How can a nanobody grip a surface that mixes acidic side chains, aromatic rings and exposed backbone? That is the problem posed by this site on an ATPase from Armatimonadota, where helices, strands and loops meet.

Target: MEIKIHEIIVELDINQTQQNVWDAMLNRLPEWWPADFVGFPGKGKVKFEPVAGGRLYKETEEGGQLMWGNVVGIYPGEAIEISSIVTPAFGGPSLNFIRMALLGETGGVTKFRLSNTVMGHMSAEGEGSVTEGWQYLFGGLKTYCEAN

Starting nanobody: QVQLVESGGGLVQAGGSLRLSCAVSGRTGGIQAVGWFRQAPGKEREFVATIRWTSGDTLYADSVKGRFTISRDTAKNMVFLQMNSLKIEDTALYYCAVLPFGLYVDRTKESDYQYWGQGTQVTVSS

The predicted pose of the binder on its target:
Amino acid sequence: MEIKIHEIIVELDINQTQQNVWDAMLNRLPEWWPADFVGFPGKGKVKFEPVAGGRLYKETEEGGQLMWGNVVGIYPGEAIEISSIVTPAFGGPSLNFIRMALLGETGGVTKFRLSNTVMGHMSAEGEGSVTEGWQYLFGGLKTYCEAN
Amino acid sequence: QVQLVESGGGLVQAGGSLRLSCAVSGRTGGIQAVGWFRQAPGKEREFVATIRWTSGDTLYADSVKGRFTISRDTAKNMVFLQMNSLKIEDTALYYCAVLPFGLYVDRTKESDYQYWGQGTQVTVSS
């Protein structure tokens, strides 16, 4: 089992103001974050507590809970930082540092950057899949913002 | 809920061919890959082949390279496994499985697949 430090960056342009993208990230995350992305079985909802130490987690109708991550920092209008522990059951073990950042608005278009630093176990196929997974997830944010 | 139904299994002589099909239905948003796995009597289930849903990129277990071909039809939500030059060792219950989008997933790893079919039996005789 190899331990690696790996850095993934995904950027996208969102045809929406920076204020509205920020509100979607901070206040409406459960509306666009896919529940199946967390991988916890059962019908459920994503919950997000947008404060330092707050949780991002899935809660099922049967009472199951899986924490995806904790808020490390909120930089108003600019970024949300999250730490995440990925257990072996979900492709780990690894520690993950995630920054969802807004890099500015030009002509009503906001530049978004997701930065993910992974420390720990990651298989070769996992490395190939991480960028695709982030693109899928934050493609959902883009779609959400552009429709609202 | 994603549902998978395999078909096309049966009895075939060594050296022969079979084509397996997997129909994927239900809430299919966010499919990253579809894979085939197999389990012979008394053995653990093992990876056979996988295909990335959007790109069509394929990966095969060494034991089937050159003999098996995985393909998909995204319009019909179908995945196929063409099995040529079959050997007695290929006798197994064959399962298709769906890997939904996730960050730290390995499409050759059985435990990363979240939705499974019931399997279709392939029996290769001498």
């Amino acid at each position: 089992m190899e331990i690696k430090i790996h850095e993934i960056i995904v950027e996208l342009d969102i045809n929406q103001t920076q204020q509205n993208v920020w509100d979607a990230m901070l206040n409406r995350l459960p509306e666009w974050w896919p529940a199946d992305f967390v991988g916890f079985p059962g019908k459920g909802k994503v919950k997000f507590e947008p404060v330092a130490g707050g949780r991002l987690y899935k809660e099922t109708e049967e009472g199951g809970q899986l924490m995806w991550g904790n808020v490390v920092g909120i930089y108003p209008g600019e970024a949300i930082e999250i730490s995440s522990i990925v257990t072996p059951a979900f492709g780990g073990p690894s520690l993950n540092f995630i920054r969802m950042a807004l890099l500015g608005e030009t002509g009503g278009v906001t530049k978004f950057r997701l930065s993910n630093t992974v420390m720990g176990h990651m298989s070769a196929e996992g490395e190939g899949s991480v960028t695709e997974g982030w693109q899928y997830l934050f493609g959902g944010l883009k779609t959400y913002c552009e429709a609202n | 809920q994603v549902q998978l139904v395999e078909s096309g299994g049966g009895l075939v002589q060594a050296g022969g061919s079979l084509r397996l099909s997997c129909a994927v239905s239900g809430r299919t948003g966010g499919i990253q890959a579809v894979g085939w796995f197999r389990q012979a009597p008394g053995k653990e289930r093992e990876f056979v082949a996988t295909i990335r849903w959007t790109s069509g990129d394929t990966l095969y277990a060494d034991s089937v390279k050159g003999r098996f071909t995985i393909s998909r039809d995204t319009a019909k939500n179908m995945v196929f496994l063409q099995m040529n030059s079959l050997k007695i060792e290929d006798t197994a219950l064959y399962y298709c499985a769906v890997l939904p989008f996730g960050l730290y997933v390995d499409r050759t790893k059985e435990s990363d697949y979240q939705y499974w079919g019931q399997g279709t039996q392939v029996t290769v005789s001498s």

All structures and binding effects here are computed predictions, not measurements. Numbering runs sequentially along each chain and follows no antibody scheme. Each mutant is built on and compared with the incumbent, the best design so far.

## Position 101

Would Phe101Leu likely compromise the binder's hold on the target?

Prediction: Yes, severely. Phe101, in the binder's CDR3, rests against the target's helical Glu132 and Tyr136. With leucine, no reliable pose emerges, suggesting that a smaller, branched side chain cannot replace the flat ring.

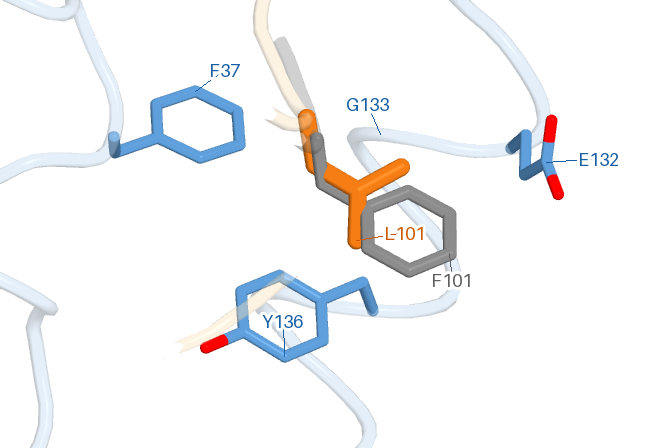
Phe101Leu near target Phe37, Glu132 and Tyr136, with the old side chain gray, the new one orange and target residues blue. Throughout, dashed lines are the polar contacts of just the one model drawn; the text follows the consensus of the predictions, so the two can differ.

## Position 108

Is Thr108Pro predicted to be the better binder?

Prediction: No, far worse. Thr108 in CDR3 has no steady target contact, yet the mutant cannot be placed with confidence. Lost contacts do not explain this; proline may restrict the backbone and distort the loop.

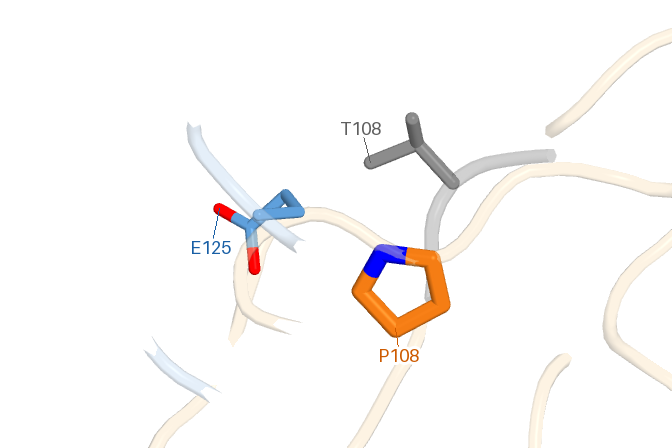
Thr108Pro, laid onto the earlier design's pose, near target Glu125.

## Position 103

With Leu103Arg, is the nanobody expected to bind better or worse than the incumbent?

Prediction: Better. Leu103 in CDR3 packs against target Phe37 and Trp134. Arginine keeps Phe37, trades Trp134 for Trp68, and hydrogen-bonds to Ser84 and the backbone of Trp68 and Ile85. Its long stem and polar tip seem to suit an aromatic recess with polar strand atoms beyond. The mutation is carried forward.

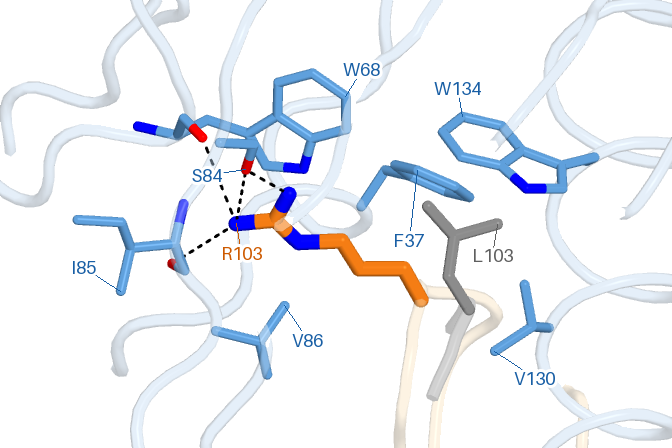
Leu103Arg among target Phe37, Trp68, Ser84, Ile85 and Trp134.

## Position 102

Were the binder to carry Gly102Met, how would it fare?

Prediction: Likely worse than the incumbent. Gly102 in CDR3 only grazes target Phe37, Ser129 and Gly133. Methionine reaches target Gly39, but binder Arg52 loses its packing on Ser129 and its hydrogen bond to the Glu125 backbone. The added bulk may unsettle the fit, even though binder Asp57 escapes a repulsive approach to Glu125.

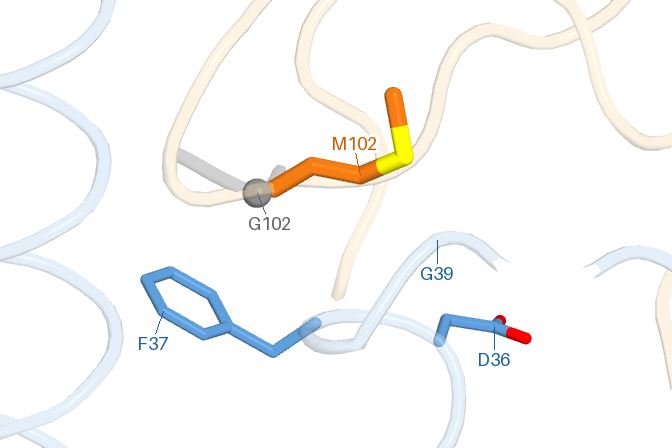
Gly102Met beside target Asp36, Phe37 and Gly39.

## Another residue at 103

Would Arg103Tyr likely weaken the binder's hold?

Prediction: Yes, greatly. Arginine's packing and its hydrogen bonds to the target's strands give way to an uncertain pose. A rigid ring probably cannot follow the path taken by arginine, or even fit where leucine does.

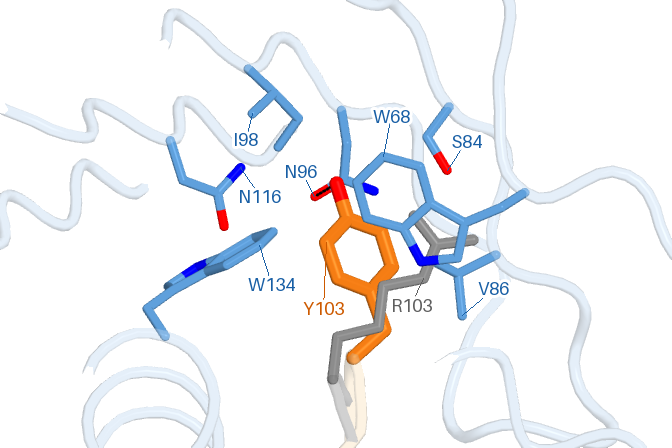
Arg103Tyr near target Trp68, Ser84, Val86 and Trp134.

## Positions 52 and 105

Is Arg52Lys+Val105Pro predicted to improve on the incumbent?

Prediction: Yes. In CDR2, lysine preserves arginine's salt bridges to target Glu125 and Glu132 and its hydrogen bond to Ser129, though not the bond to the Glu125 backbone. In CDR3, Val105 merely brushes target Phe90 and Ser129, whereas proline settles against Gly91 and Gly126, whose lack of side chains permits close approach. Both mutations are kept, and neither can be credited alone.

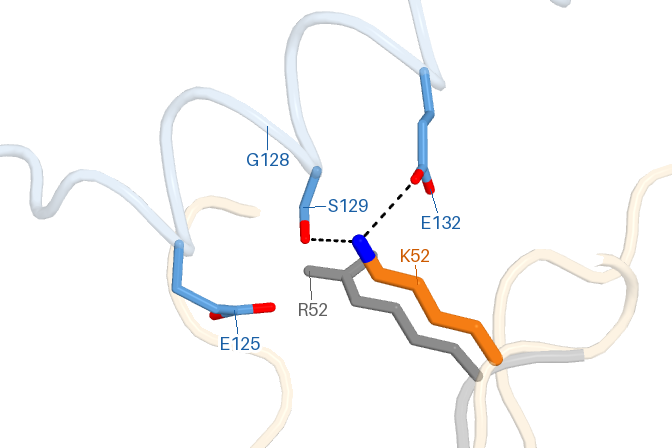
Arg52Lys beside target Glu125, Ser129 and Glu132.

## Positions 103 and 107

Is the Arg103Tyr+Arg107Tyr mutant expected to bind the target better or worse than the incumbent?

Prediction: Far worse. Binder Arg103 packs on target Phe37, Trp68 and Trp134 and bonds to Ser84, while Arg107 in CDR3 pairs with Glu125. The double mutant finds no dependable pose. Tyr103 alone does the same in an earlier design, so this says little about position 107.

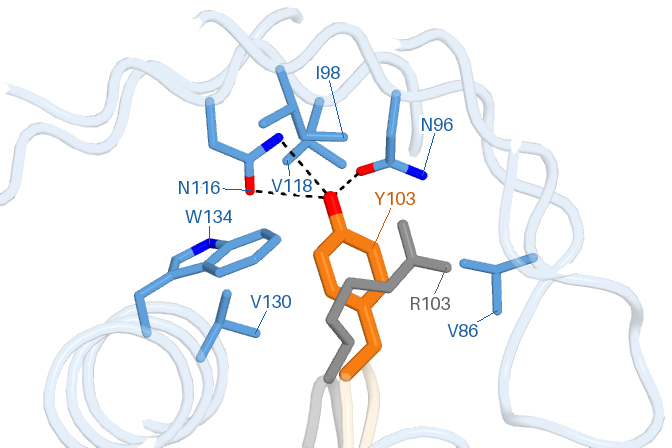
Arg103Tyr near target Val86, Asn96, Val130 and Trp134.

## Position 111

How would a binder carrying Ser111Asn fare?

Prediction: Likely better than the incumbent. Ser111 in CDR3 scarcely reaches target Ala89. The longer asparagine hydrogen-bonds to that residue's backbone and packs on Phe90. Binder Asp112 also meets Phe90, and Leu59 meets Glu125, although contacts including the Lys52 salt bridge to Glu125 are lost. The gain may come from a broader resettling against the target's loop. Asn111 is retained.

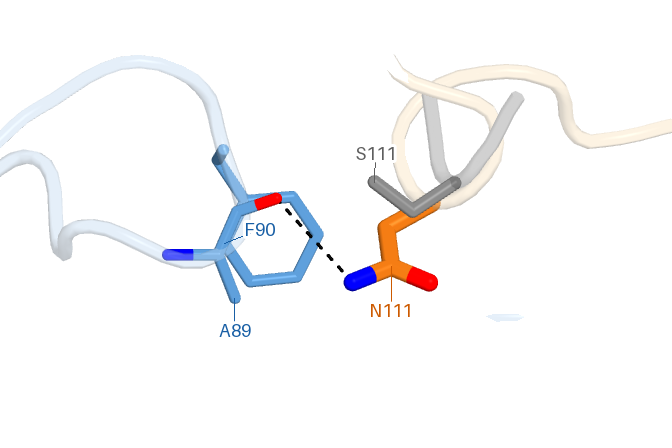
Ser111Asn beside target Ala89 and Phe90.

## Positions 102 and 114

Would Gly102Trp+Gln114Lys likely compromise the hold?

Prediction: Yes, badly. Tryptophan packs on target Phe37, Gly39 and Phe90, but the pose shifts, parting binder Arg103 from Trp134 and Pro105 from Gly91. Gln114 in CDR3 bonds to the target's Asp36 backbone and lies on Gly39; lysine only skims Pro41. Crowding at 102, the lost bond, or both could outweigh the new contacts.

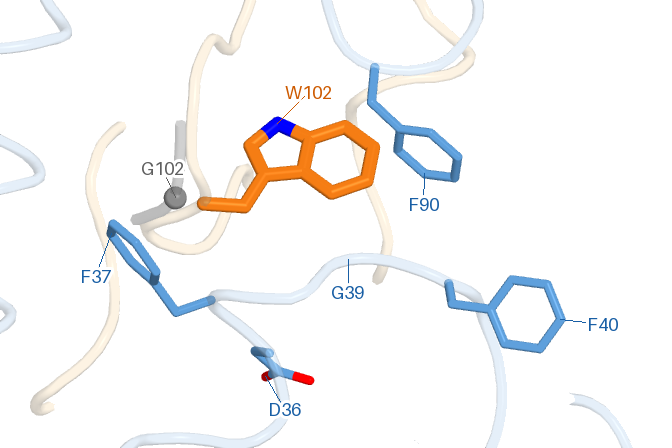
Gly102Trp among target Phe37, Gly39 and Phe90.

## Positions 101 and 112

Is Phe101Trp+Asp112Phe predicted to be the better binder?

Prediction: No, much worse. Trp101 keeps target Glu132 and Tyr136 and adds Gly133, while Phe112 touches Phe90 just as aspartate does. However, binder Gln32 loses its hydrogen bonds to Ser129 and Glu132, and Lys52 its bond to Ser129. The larger rings may displace these polar contacts, though their individual effects are unresolved.

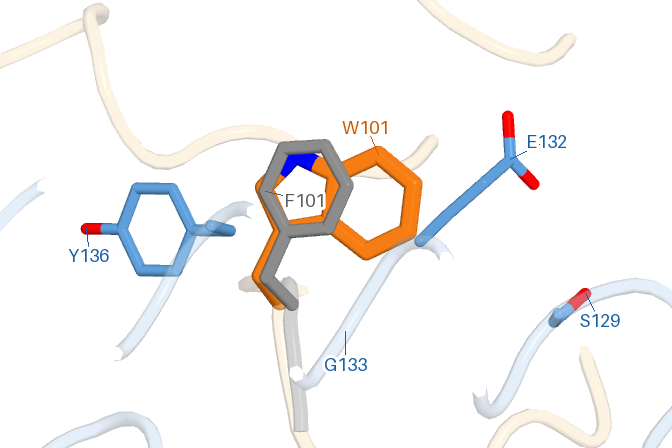
Phe101Trp beside target Ser129, Glu132, Gly133 and Tyr136.

## Position 107

Does Arg107Pro leave the nanobody a better or a worse binder than the incumbent?

Prediction: Neither; binding looks about equal. Proline still packs on target Glu125 but forfeits the salt bridge. New hydrogen bonds between the binder's Pro105 backbone and target Ser123 may compensate. The incumbent keeps Arg107.

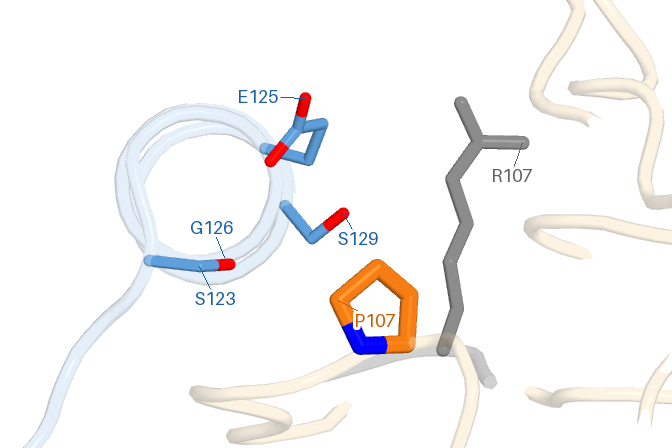
Arg107Pro near target Ser123, Glu125 and Gly126.

## Position 32

Were the binder to carry Gln32Leu, how would it compare?

Prediction: Likely far worse than the incumbent. Gln32 in CDR1 hydrogen-bonds to target Glu132 and the Ser129 backbone. Leucine has no polar tip and hardly touches either, while binder Pro105 loses target Gly91. This patch of helix appears to need a hydrogen-bonding partner.

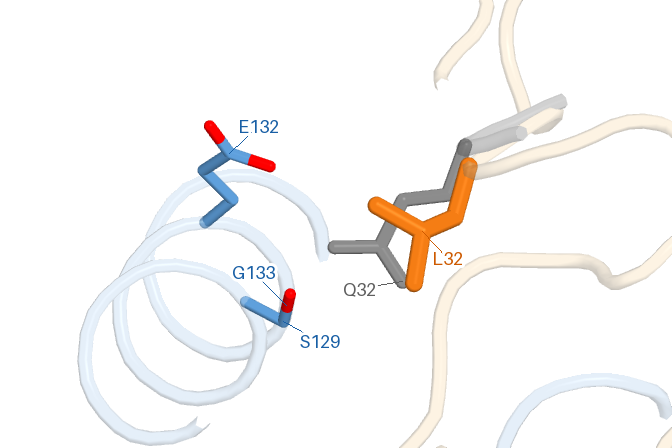
Gln32Leu beside target Ser129, Glu132 and Gly133.

## Position 104

Would Tyr104His likely loosen the hold?

Prediction: Unlikely; it would probably tighten. In the starting design, Tyr104 in CDR3 packs on target Val86, Asn96 and Val130, but in the incumbent it makes only glancing contacts. Histidine likewise just grazes Gly126, Ser129 and Val130. The contacts do not explain the gain, though a smaller ring may fit more easily. His104 is carried forward.

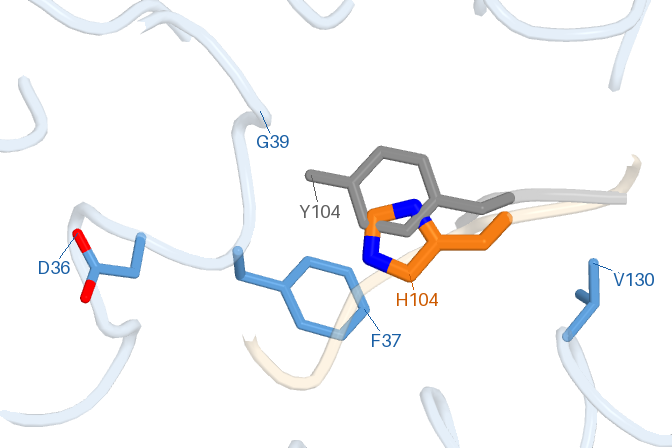
Tyr104His near target Asp36, Phe37, Gly39 and Val130.

## Another look at 111

Is the reversion Asn111Ser predicted to bind better?

Prediction: No, about the same. Asparagine now packs on target Ala89 and Phe90; serine packs on Phe90 and bonds to the Ala89 backbone. Either small polar residue seems able to engage this loop, so asparagine's earlier advantage may depend on context. Asn111 stays.

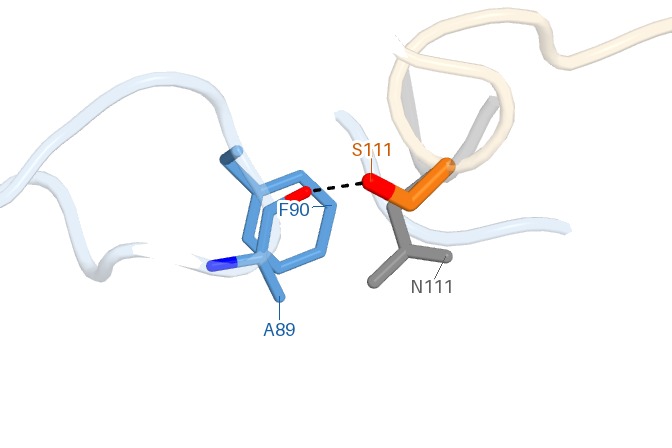
Asn111Ser beside target Ala89 and Phe90.

## Another pairing at 102 and 114

With Gly102Ser+Gln114Arg, is the nanobody expected to hold the target better or worse than the incumbent does?

Prediction: Far worse. Serine, like glycine, makes only faint contact with the target. Arginine retains Gly39 but gives up glutamine's packing and backbone hydrogen bond at Asp36. Binder Leu59 and Pro105 also lose Glu125 and Gly91, respectively, despite gains at Arg103 and His104. Either mutation could be responsible, and glycine may matter for loop shape as well as space.

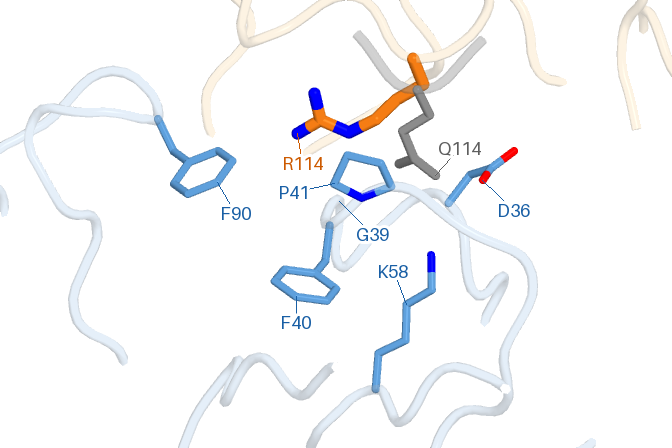
Gln114Arg near target Asp36, Gly39, Pro41 and Lys58.

## What does this target want from a binder?

The best design carries Arg52Lys+Leu103Arg+Tyr104His+Val105Pro+Ser111Asn. It is predicted to bind far better than the starting nanobody, with a confidently modelled interface.

Final nanobody: QVQLVESGGGLVQAGGSLRLSCAVSGRTGGIQAVGWFRQAPGKEREFVATIKWTSGDTLYADSVKGRFTISRDTAKNMVFLQMNSLKIEDTALYYCAVLPFGRHPDRTKENDYQYWGQGTQVTVSS

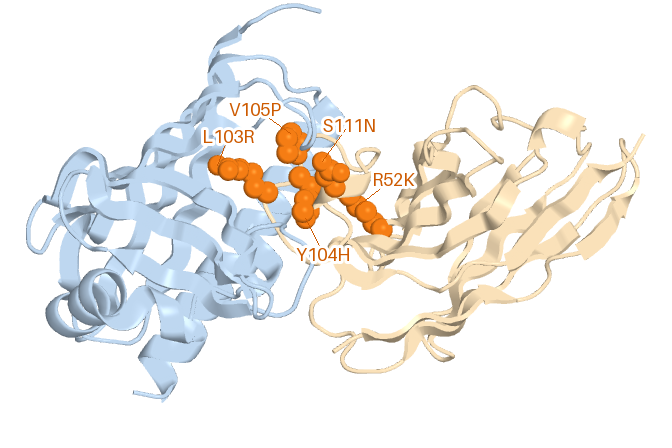
The final complex, with the target pale blue, the binder pale orange and side chains that differ from the start as orange spheres.

Along the target helix bearing Ser129, Glu132 and Tyr136, the predictions favor a hydrogen-bonding glutamine at binder position 32, a positive charge at 52 and phenylalanine at 101. At 103 they favor arginine, long and flexible enough to pack on target Trp68, Val86 and Val130 while bonding to Ser84.

The rest of CDR3 does best with glycine at 102, histidine at 104 and proline at 105, the last tested only alongside Lys52. A small polar residue at 111 suits the target's Ala89 and Phe90, while binder Gln114 and Tyr115 hydrogen-bond to Asp36. The salt bridge from binder Arg107 appears replaceable.

The predictions argue against leucine at 32 or 101, tyrosine at 103, proline at 108 and added bulk at 102. Larger rings at 101 and 112, and positive charges at 114, also fare poorly, though only tested in combinations. Extra packing seems a poor trade when it costs the hydrogen bonds already seating the binder.